# Shaping a helical minibinder against ribosomal protein uL23

## The starting design on its target

The starting design was a helical minibinder of 94 residues, set against the large ribosomal subunit protein uL23 from Buchnera aphidicola. All structures and binding effects described here were computed, and none should be taken as an experimental result.

Target sequence: MISEERLLKILLSPHVSEKTSISMEKFNTVVLKVLNNATKYEIKYAVKKIFDVDVDSIKTLKVKGKKKRQSNRIIQRSHWKKAYIKVKKGCNLDFIGNTE

Starting design: SIEEIKRFIIRIANAPLSGEEYAREIREFLKSQGLSLDEGIKLLERLIREAKRRFRESKDEERRFFYYNLILWAKFLRYLLIIERAREERERHQ

Here is the predicted structure of the unmutated complex.
């Protein structure tokens, strides 16, 4: 069983971009930033616990921290994981409430 | 106020923070408003209800996206406050 403290650590933030706005509305997909070491099980559990929705599927993609030049060397920012969480179609109504 | 917490959420949604940093930010926001953890939770619950109503009323994709994100962030922050309240309760019993 996953502790509440772990739940807070694995869900870093919602991920919002122009691409994710289309996914949220048209494909019942929520995009979150999560810890690089978060498992699909942990992400599913956290989403169900926090948002009270059923999860249809989860896809993850590791995202490298952006590199930038600093003092004649390249430094790399922290890595993170992007989670694409497809919510079951009926559950999209529960997440938002009655959309009708 | 509802408008102040809406502006707060928009601000932090654009910041490169982590979960613990978000918890600190919302606690500092509540202190600046003179609100307790419980009052903050209730304020976020009110915001969520209003945002859900506005989402249902919106026909424009951009406005629906805005309210969807507001609901998502408000639920996230509300859960952070619930955990913080539980942690404070345990510390008082130690």
């Amino acid at each position: 069983m996953i502790s509440e403290e772990r739940l807070l650590k694995i869900l870093l933030s919602p991920h919002v971009s122009e691409k994710t706005s289309i996914s949220m509305e048209k494909f019942n997909t929520v995009v979150l930033k999560v810890l690089n070491n978060a498992t699909k099980y942990e992400i599913k559990y956290a989403v169900k616990k926090i948002f009270d929705v059923d999860v249809d599927s989860i896809k993850t993609l590791k995202v490298k921290g952006k590199k930038k030049r600093q003092s004649n060397r390249i430094i790399q920012r922290s890595h993170w994981k992007k989670a694409y969480i497809k919510v079951k179609k009926g559950c999209n109504l529960d997440f938002i409430g009655n959309t009708e | 106020s509802i408008e102040e917490i809406k502006r707060f959420i928009i601000r932090i949604a654009n910041a490169p923070l982590s979960g613990e940093e978000y918890a600190r930010e919302i606690r500092e926001f509540l202190k600046s408003q003179g609100l307790s953890l419980d009052e903050g939770i209730k304020l976020l619950e009110r915001l969520i209800r209003e945002a859900k109503r506005r989402f249902r009323e919106s026909k424009d994709e951009e406005r629906r996206f805005f309210y969807y994100n507001l609901i998502l962030w408000a639920k996230f922050l509300r859960y952070l406050l619930i955990i913080e309240r539980a942690r404070e309760e345990r510390e008082r019993h130690q």

The binder's helix 4 supplied most of the interface. Near its beginning, Arg64 formed a salt bridge with target Glu25, and Phe65 lay against target Val16 and Ser21. In the middle, Leu72 met a hydrophobic patch made of target Pro14, Phe51 and Phe95, while farther along Tyr79 rested on target Lys49 and Ile50. Helix 3 reached the target's C-terminal loop at Ile96 and Asn98, and helix 2 touched target Ser13 through Tyr22.

Each variant was made from the running best and compared with it.

## Helix 2 and the first turns of helix 4

The first variant had isoleucine in place of Glu20, in helix 2, and it likely tied with the starting design on binding. The glutamate had only grazed target Lys9, and the isoleucine found no lasting partner. The added hydrophobic surface apparently had nothing to cover, and the change was not kept.

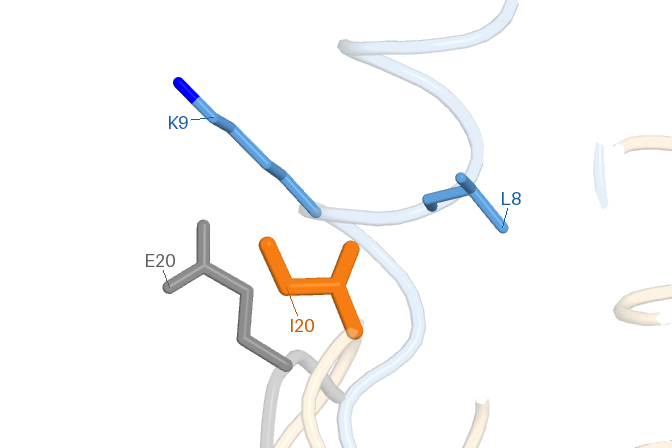
Isoleucine in place of Glu20 near target Leu8 and Lys9, with the old side chain in gray, the new one in orange and target residues in blue. Here and below, any dashes link polar atoms that lie close in one sampled model; the text counts only contacts that most of the models share.

Isoleucine in place of Tyr68, in helix 4, registered as a predicted gain in affinity. The tyrosine had touched target Met24, Phe95 and Ile96, whereas the isoleucine lay against target Met24 and Glu25. Further contacts appeared along the helix, as Leu72 reached target Met24, Tyr79 reached target Leu11, and Arg87 reached target Leu8. A smaller nonpolar side chain may have let the whole helix settle more closely. This variant became the running best.

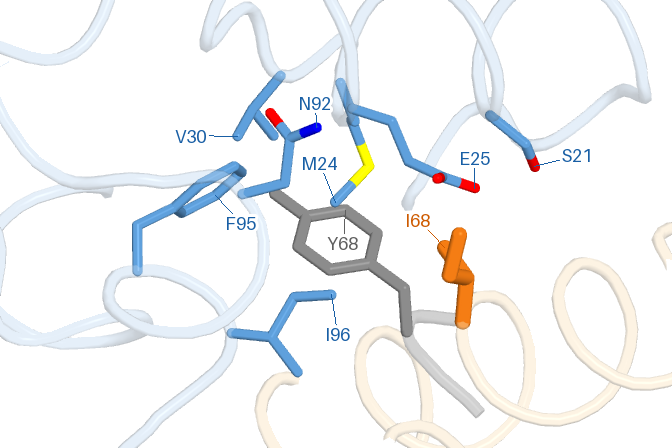
Isoleucine in place of Tyr68, with target Met24, Glu25, Phe95 and Ile96 among the residues shown.

Leucine in place of Phe65, one turn earlier, was likely a setback for binding. The ring had spread across target Val16, Ser17, Glu18 and Ser21, but leucine reached only Glu18 and Ser21. Elsewhere Glu20, which in the running best lay against target Leu8, lost that contact, and Leu72 lost target Val16. Hydrophobicity alone seemed insufficient on a stretch suited to a broad, flat side chain, so Phe65 stayed.

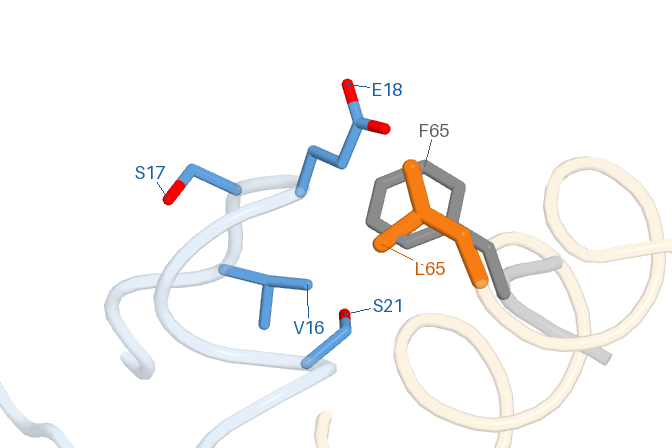
Leucine in place of Phe65, beside target Val16, Ser17, Glu18 and Ser21.

Glutamine in place of Ile68 was predicted to disfavor binding. Where isoleucine had simply leaned on target Met24 and Glu25, glutamine formed hydrogen bonds with target Ser21 and Glu25 and touched Met24 and Ile96. The binder's Leu72, however, lost target Val16 and Met24. An amide must shed water to enter an interface, and the new bonds probably did not repay that cost and the looser packing nearby. Ile68 was retained.

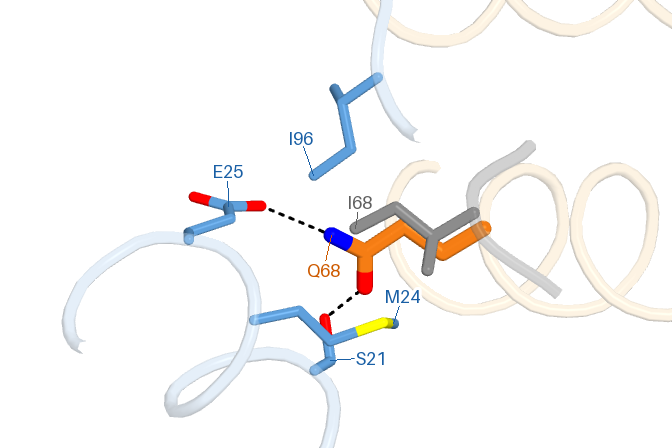
Glutamine in place of Ile68, among target Ser21, Met24, Glu25 and Ile96.

With alanine in place of Gly19, in helix 2, affinity was expected to be lower. The glycine had made a backbone-to-backbone hydrogen bond with target Leu11. Alanine lost this bond and only brushed target Leu8, Leu11 and Leu12, while its neighbors Glu20 and Tyr22 let go of target Leu8 and Ser13, respectively. Even a methyl group may be awkward where two backbones approach so closely, and the glycine remained.

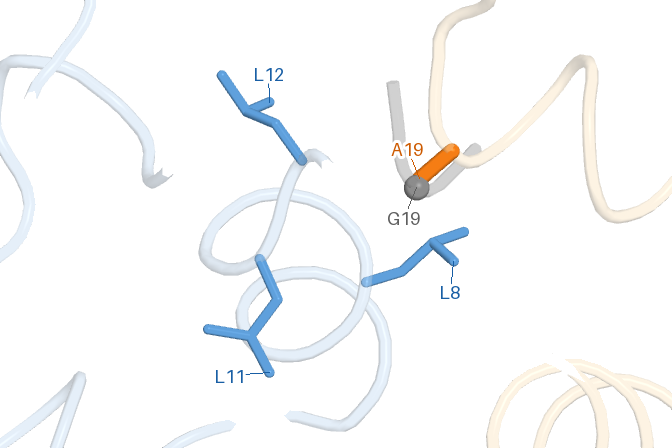
Alanine in place of Gly19, next to target Leu8, Leu11 and Leu12.

## The middle of helix 4 and its surroundings

Serine in place of Lys75, in helix 4, was modelled as a regression from the running best. Both residues touched target Phe51. Ile71 gained target Phe95, but farther along the helix Tyr79 lost target Leu11 and Arg87 lost target Leu8. Serine is a relatively poor helix former and may have unsettled that end of the interface. The change was set aside.

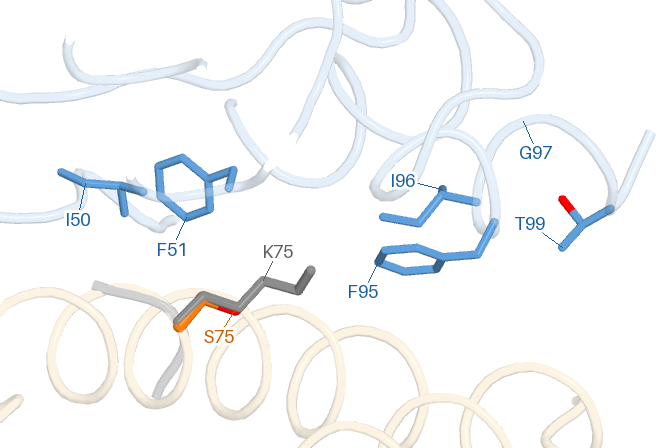
Serine in place of Lys75, with target Ile50, Phe51, Phe95 and Ile96 in view.

The next variant combined valine in place of Arg64 with tyrosine in place of Trp73, and the prediction signalled a large loss of affinity. Valine could not replace the arginine's salt bridge with target Glu25. Tyrosine kept the tryptophan's contact with target Pro14 but gave up Ser13, and between the two sites Ile68 lost target Glu25 and Leu72 lost target Val16. Helix 4 had surrendered a charge pair and some aromatic surface together, so the loss could not be assigned to either change. Neither was kept.

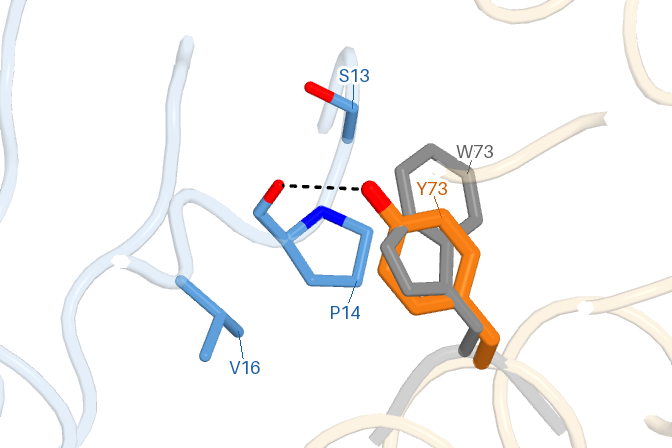
Tyrosine in place of Trp73, near target Ser13, Pro14 and Val16.

Methionine in place of Ala23, in helix 2, likely lost to the running best on binding. The longer side chain turned a glancing approach to target Leu8 into a steady contact, and Leu80 also reached that leucine. In exchange, Glu20 lost target Leu8, Phe76 lost target Ser13, and Tyr79 lost target Leu11. The added bulk seemed to displace useful packing, and Ala23 stayed.

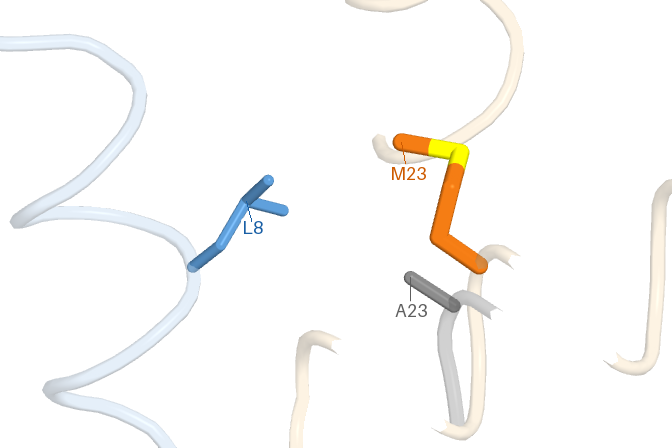
Methionine in place of Ala23, beside target Leu8.

Glutamine in place of Pro16, in the loop before helix 2, was a predicted setback. Proline had no stable contact with the target, and glutamine merely skimmed target Lys33, yet Tyr22 lost target Ser13 and Arg87 lost target Leu8. The residue's own contacts did not explain the result, although proline's rigidity may have helped position the adjoining helix. The proline was retained.

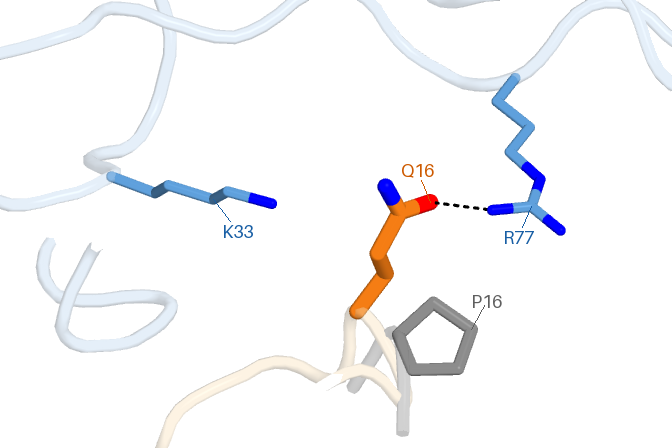
Glutamine in place of Pro16, with target Lys33 and Arg77.

Isoleucine in place of Leu72, at the center of the binding face, favored binding in the model. Leucine had been touching target Val16, Met24 and Phe51. Isoleucine kept these partners and added target Pro14, although the adjacent Trp73 lost target Ser13. Because the two side chains are isomers, the gain probably came from shape, with the branch nearer the backbone fitting this patch better. The variant became the running best, now carrying Ile68 and Ile72.

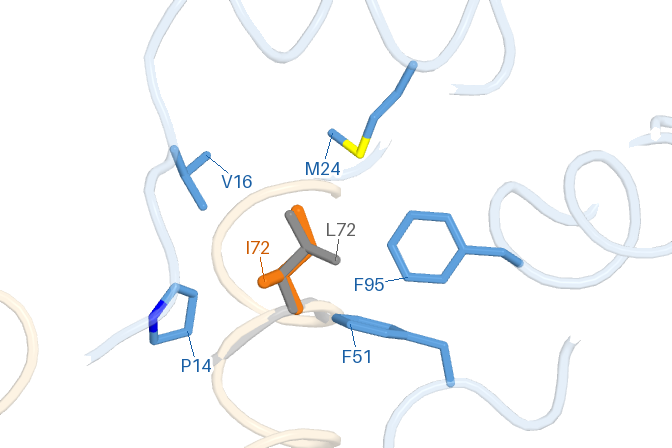
Isoleucine in place of Leu72, among target Pro14, Val16, Met24, Phe51 and Phe95.

Once alanine stood in place of Lys75, predicted affinity was about the same. Alanine preserved the contact with target Phe51, and Phe55 in helix 3 gained target Glu25. The lysine's charge and length thus appeared dispensable. Alanine favors a helix more than serine does, which could explain their different outcomes, although serine had been tried before Ile72 was present. The running best kept Lys75.

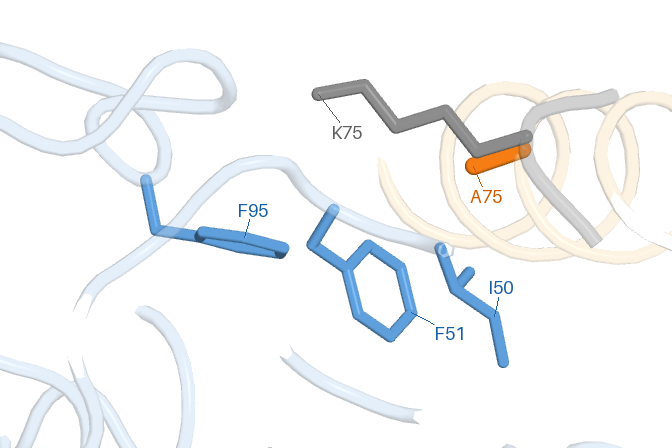
Alanine in place of Lys75, near target Ile50, Phe51 and Phe95.

## Charged positions around the hydrophobic center

Aspartate in place of Glu20, together with glutamate in place of Lys52, was a computed step back from the running best. The shorter aspartate no longer reached target Leu8, and Gly19 lost its backbone hydrogen bond with target Leu11. In helix 3, Lys52 had hovered by target Asp94, Phe95 and Ile96, whereas glutamate only grazed Phe95. A loosened helix 2, a negative charge near target Asp94, or both could have been responsible. The pair was dropped.

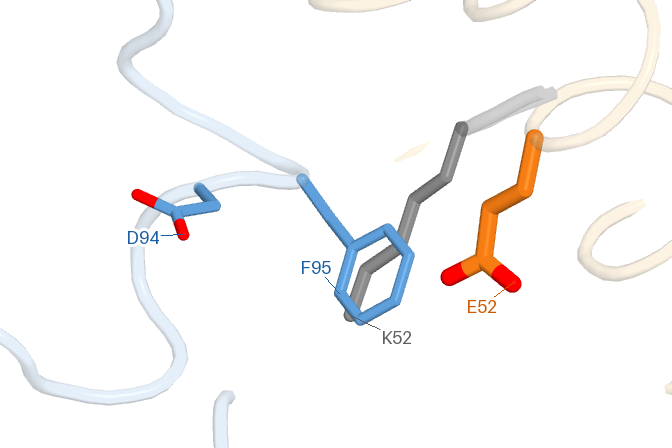
Glutamate in place of Lys52, near target Asp94 and Phe95.

Against the running best, serine in place of Lys52 likely tied on binding. The lysine's faint contacts with target Asp94, Phe95 and Ile96 disappeared, and serine made no steady ones of its own. This suggested that losing the lysine was not in itself what had hurt the previous variant, though it left the effect of an acid there unresolved. Lys52 remained.

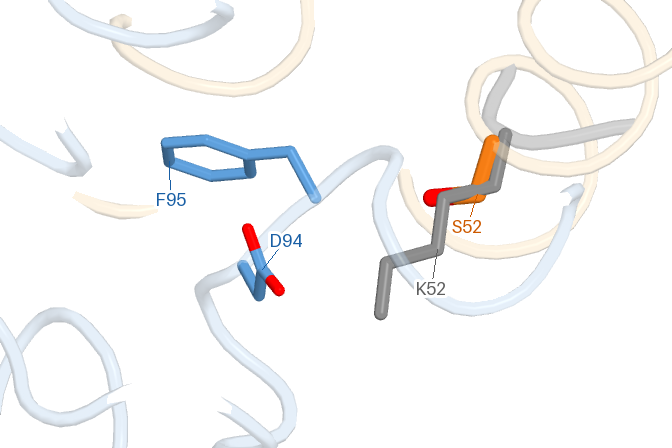
Serine in place of Lys52, near target Asp94 and Phe95.

For asparagine in place of Glu20 with glutamate in place of Ile68, the model pointed to a large loss of affinity. Asparagine, like aspartate, left target Leu8, and the Gly19 hydrogen bond again disappeared. Ile68 had been resting on target Ser21 and Met24. The glutamate touched target Ser23, Met24 and Ile96 and hydrogen bonded to the backbone of Met24 and Glu25, but it also sat close to the negative charge of target Glu25, and Ile72 lost target Met24. Repulsion plausibly contributed, although the two changes were not separated. Both were discarded.

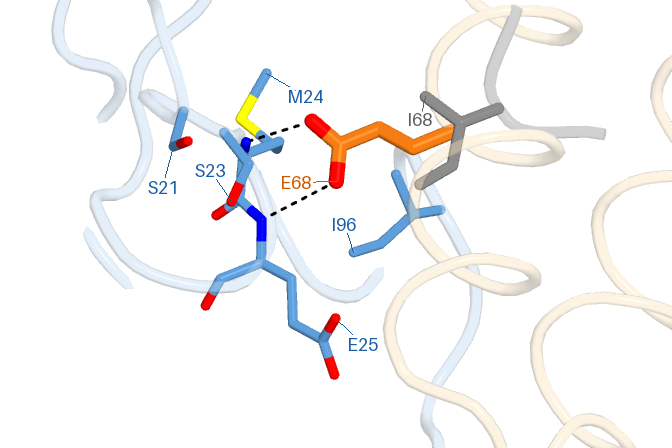
Glutamate in place of Ile68, among target Ser21, Ser23, Met24, Glu25 and Ile96.

Lysine in place of Arg64, paired with phenylalanine in place of Tyr79, was likely a setback for binding. Phenylalanine kept the tyrosine's contacts with target Leu11, Lys49 and Ile50. Lysine, despite its positive charge, did not maintain the salt bridge with target Glu25, and the neighboring Phe65 lost target Ser17. The contacts hinted that arginine's longer reach mattered, but a role for the tyrosine hydroxyl could not be excluded. Neither change went forward.

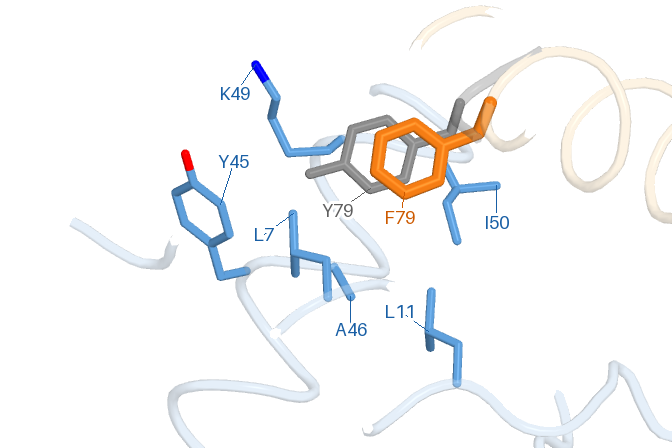
Phenylalanine in place of Tyr79, with target Leu11, Lys49 and Ile50 among the residues shown.

## The target surface from Leu11 to Glu25

Asparagine in place of Ser18 and threonine in place of Asn69 together favored binding in the prediction. In the loop before helix 2, serine had lightly touched target Leu12, and asparagine brushed both Leu11 and Leu12. In helix 4, threonine lay against target Val16 as the old asparagine had. Phe55 gained target Glu25, while Ile68 lost target Met24. Threonine's methyl group may suit a valine neighbor, but these small shifts did not clearly explain the gain or show which change supplied it. Both entered the running best.

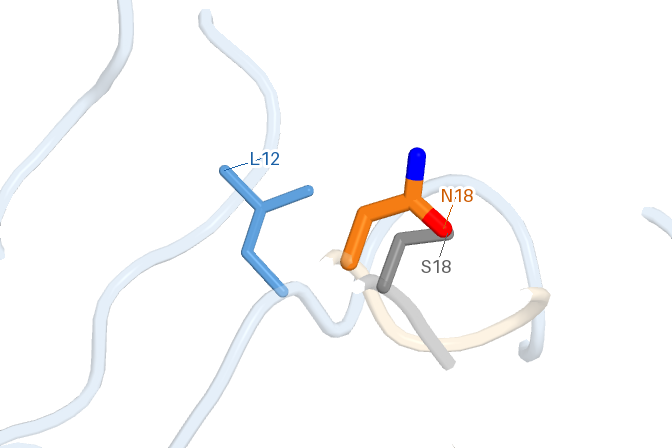
Asparagine in place of Ser18, beside target Leu12.

With arginine in place of Glu61, early in helix 4, affinity was expected to be essentially unchanged. The glutamate had no steady partner, whereas arginine formed a salt bridge with target Glu25. Lys52 gained a hydrogen bond to the backbone of target Asp94 and Phe55 reached target Ile96 and Gly97, but Phe55 and Ile68 both lost target Phe95. These shifts may have cancelled out, and a further bridge to an acid already paired with Arg64 perhaps added little. The change was not adopted.

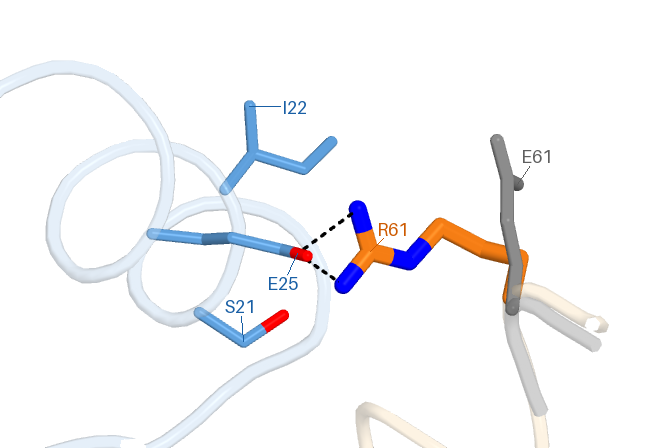
Arginine in place of Glu61, near target Ser21, Ile22 and Glu25.

Tyrosine in place of Phe65, combined with tryptophan in place of Phe76, was modelled as a large regression from the running best. Tyrosine kept target Val16, Ser17 and Glu18 but lost Ser21. Tryptophan extended the old ring's contacts with target Ser13 and Pro14 to include Leu12 and Ile50. Meanwhile Gly19 lost its hydrogen bond with target Leu11, Glu20 lost target Leu8, and Phe55 lost target Phe95. One or both of the larger side chains on helix 4 may have wedged the flanking helices away from the target. Both phenylalanines stayed.

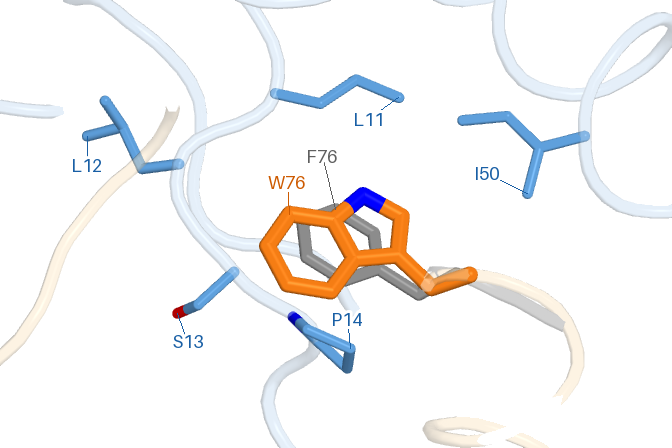
Tryptophan in place of Phe76, among target Leu11, Leu12, Ser13, Pro14 and Ile50.

Alanine in place of Gly19, now tried beside Asn18, likely lost to the running best on binding. This time alanine preserved the glycine's backbone hydrogen bonds with target Leu11 and Leu12, and it added contacts with target Leu8 and Leu11. Asn18 settled on target Leu12, and Lys52 and Ile71 reached target Ile96, but Phe55 and Ile68 lost target Phe95 and Tyr79 lost target Leu11. A broken hydrogen bond therefore could not account for both alanine results. More plausibly, making room for the methyl group altered how the binder sat. Gly19 was retained.

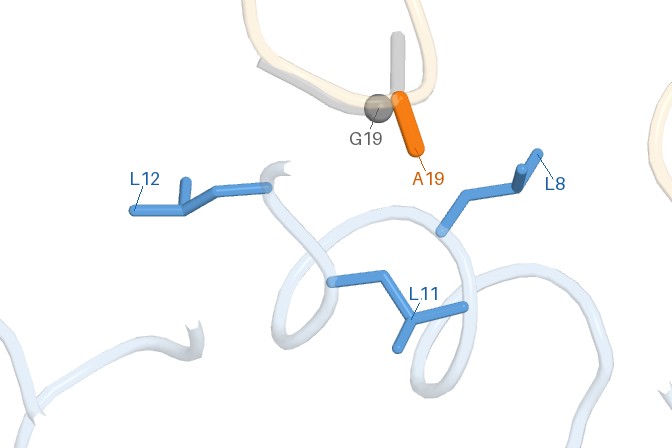
Alanine in place of Gly19, shown with target Leu8, Leu11 and Leu12.

## The assembled interface

The best design overall carried asparagine in place of Ser18, isoleucine in place of Tyr68, threonine in place of Asn69 and isoleucine in place of Leu72. It was predicted to bind far better than the starting design, and its interface was modelled with confidence.

Final design: SIEEIKRFIIRIANAPLNGEEYAREIREFLKSQGLSLDEGIKLLERLIREAKRRFRESKDEERRFFYITLIIWAKFLRYLLIIERAREERERHQ

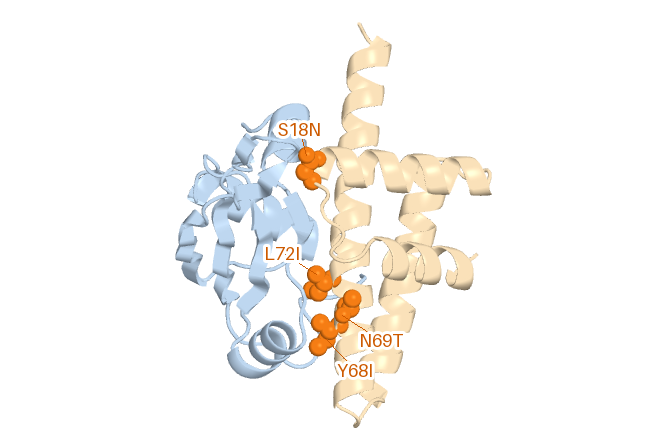
The whole final complex, with the target in pale blue, the binder in pale orange and the side chains that differ from the start as orange spheres.

## What uL23 asked of a binder

The predictions favored a long helix laid across the hydrophobic surface of target Pro14, Val16, Met24, Phe51 and Phe95. Compact, branched, nonpolar side chains suited its center, and isoleucine at binder positions 68 and 72 had the clearest support, since each was tested alone. Thr69 and Asn18 were supported only as a pair. Aromatic rings flanked this center, with Phe65 preferred to leucine over target Val16 to Ser21, Trp73 and Phe76 on target Pro14, and Tyr79 against target Leu11, Lys49 and Ile50.

At the edges, the predictions favored glycine at binder position 19, where the backbone bonded to target Leu11 and Leu12, along with proline at 16 and a small residue at 23. Arg64 opposite target Glu25 appeared worth keeping, although it was only ever replaced alongside another change. Isoleucine at 20, serine at 52, arginine at 61 and alanine at 75 were tolerated without predicted benefit.

The predictions disfavored polar side chains at binder position 68, serine at 75 and extra bulk at 19 or 23. Paired changes also cast doubt on short polar residues at 20 and on enlarging Phe65 and Phe76 together. New hydrogen bonds or contacts at a changed residue were an unreliable guide to predicted binding, because they often came at the expense of packing elsewhere in the interface.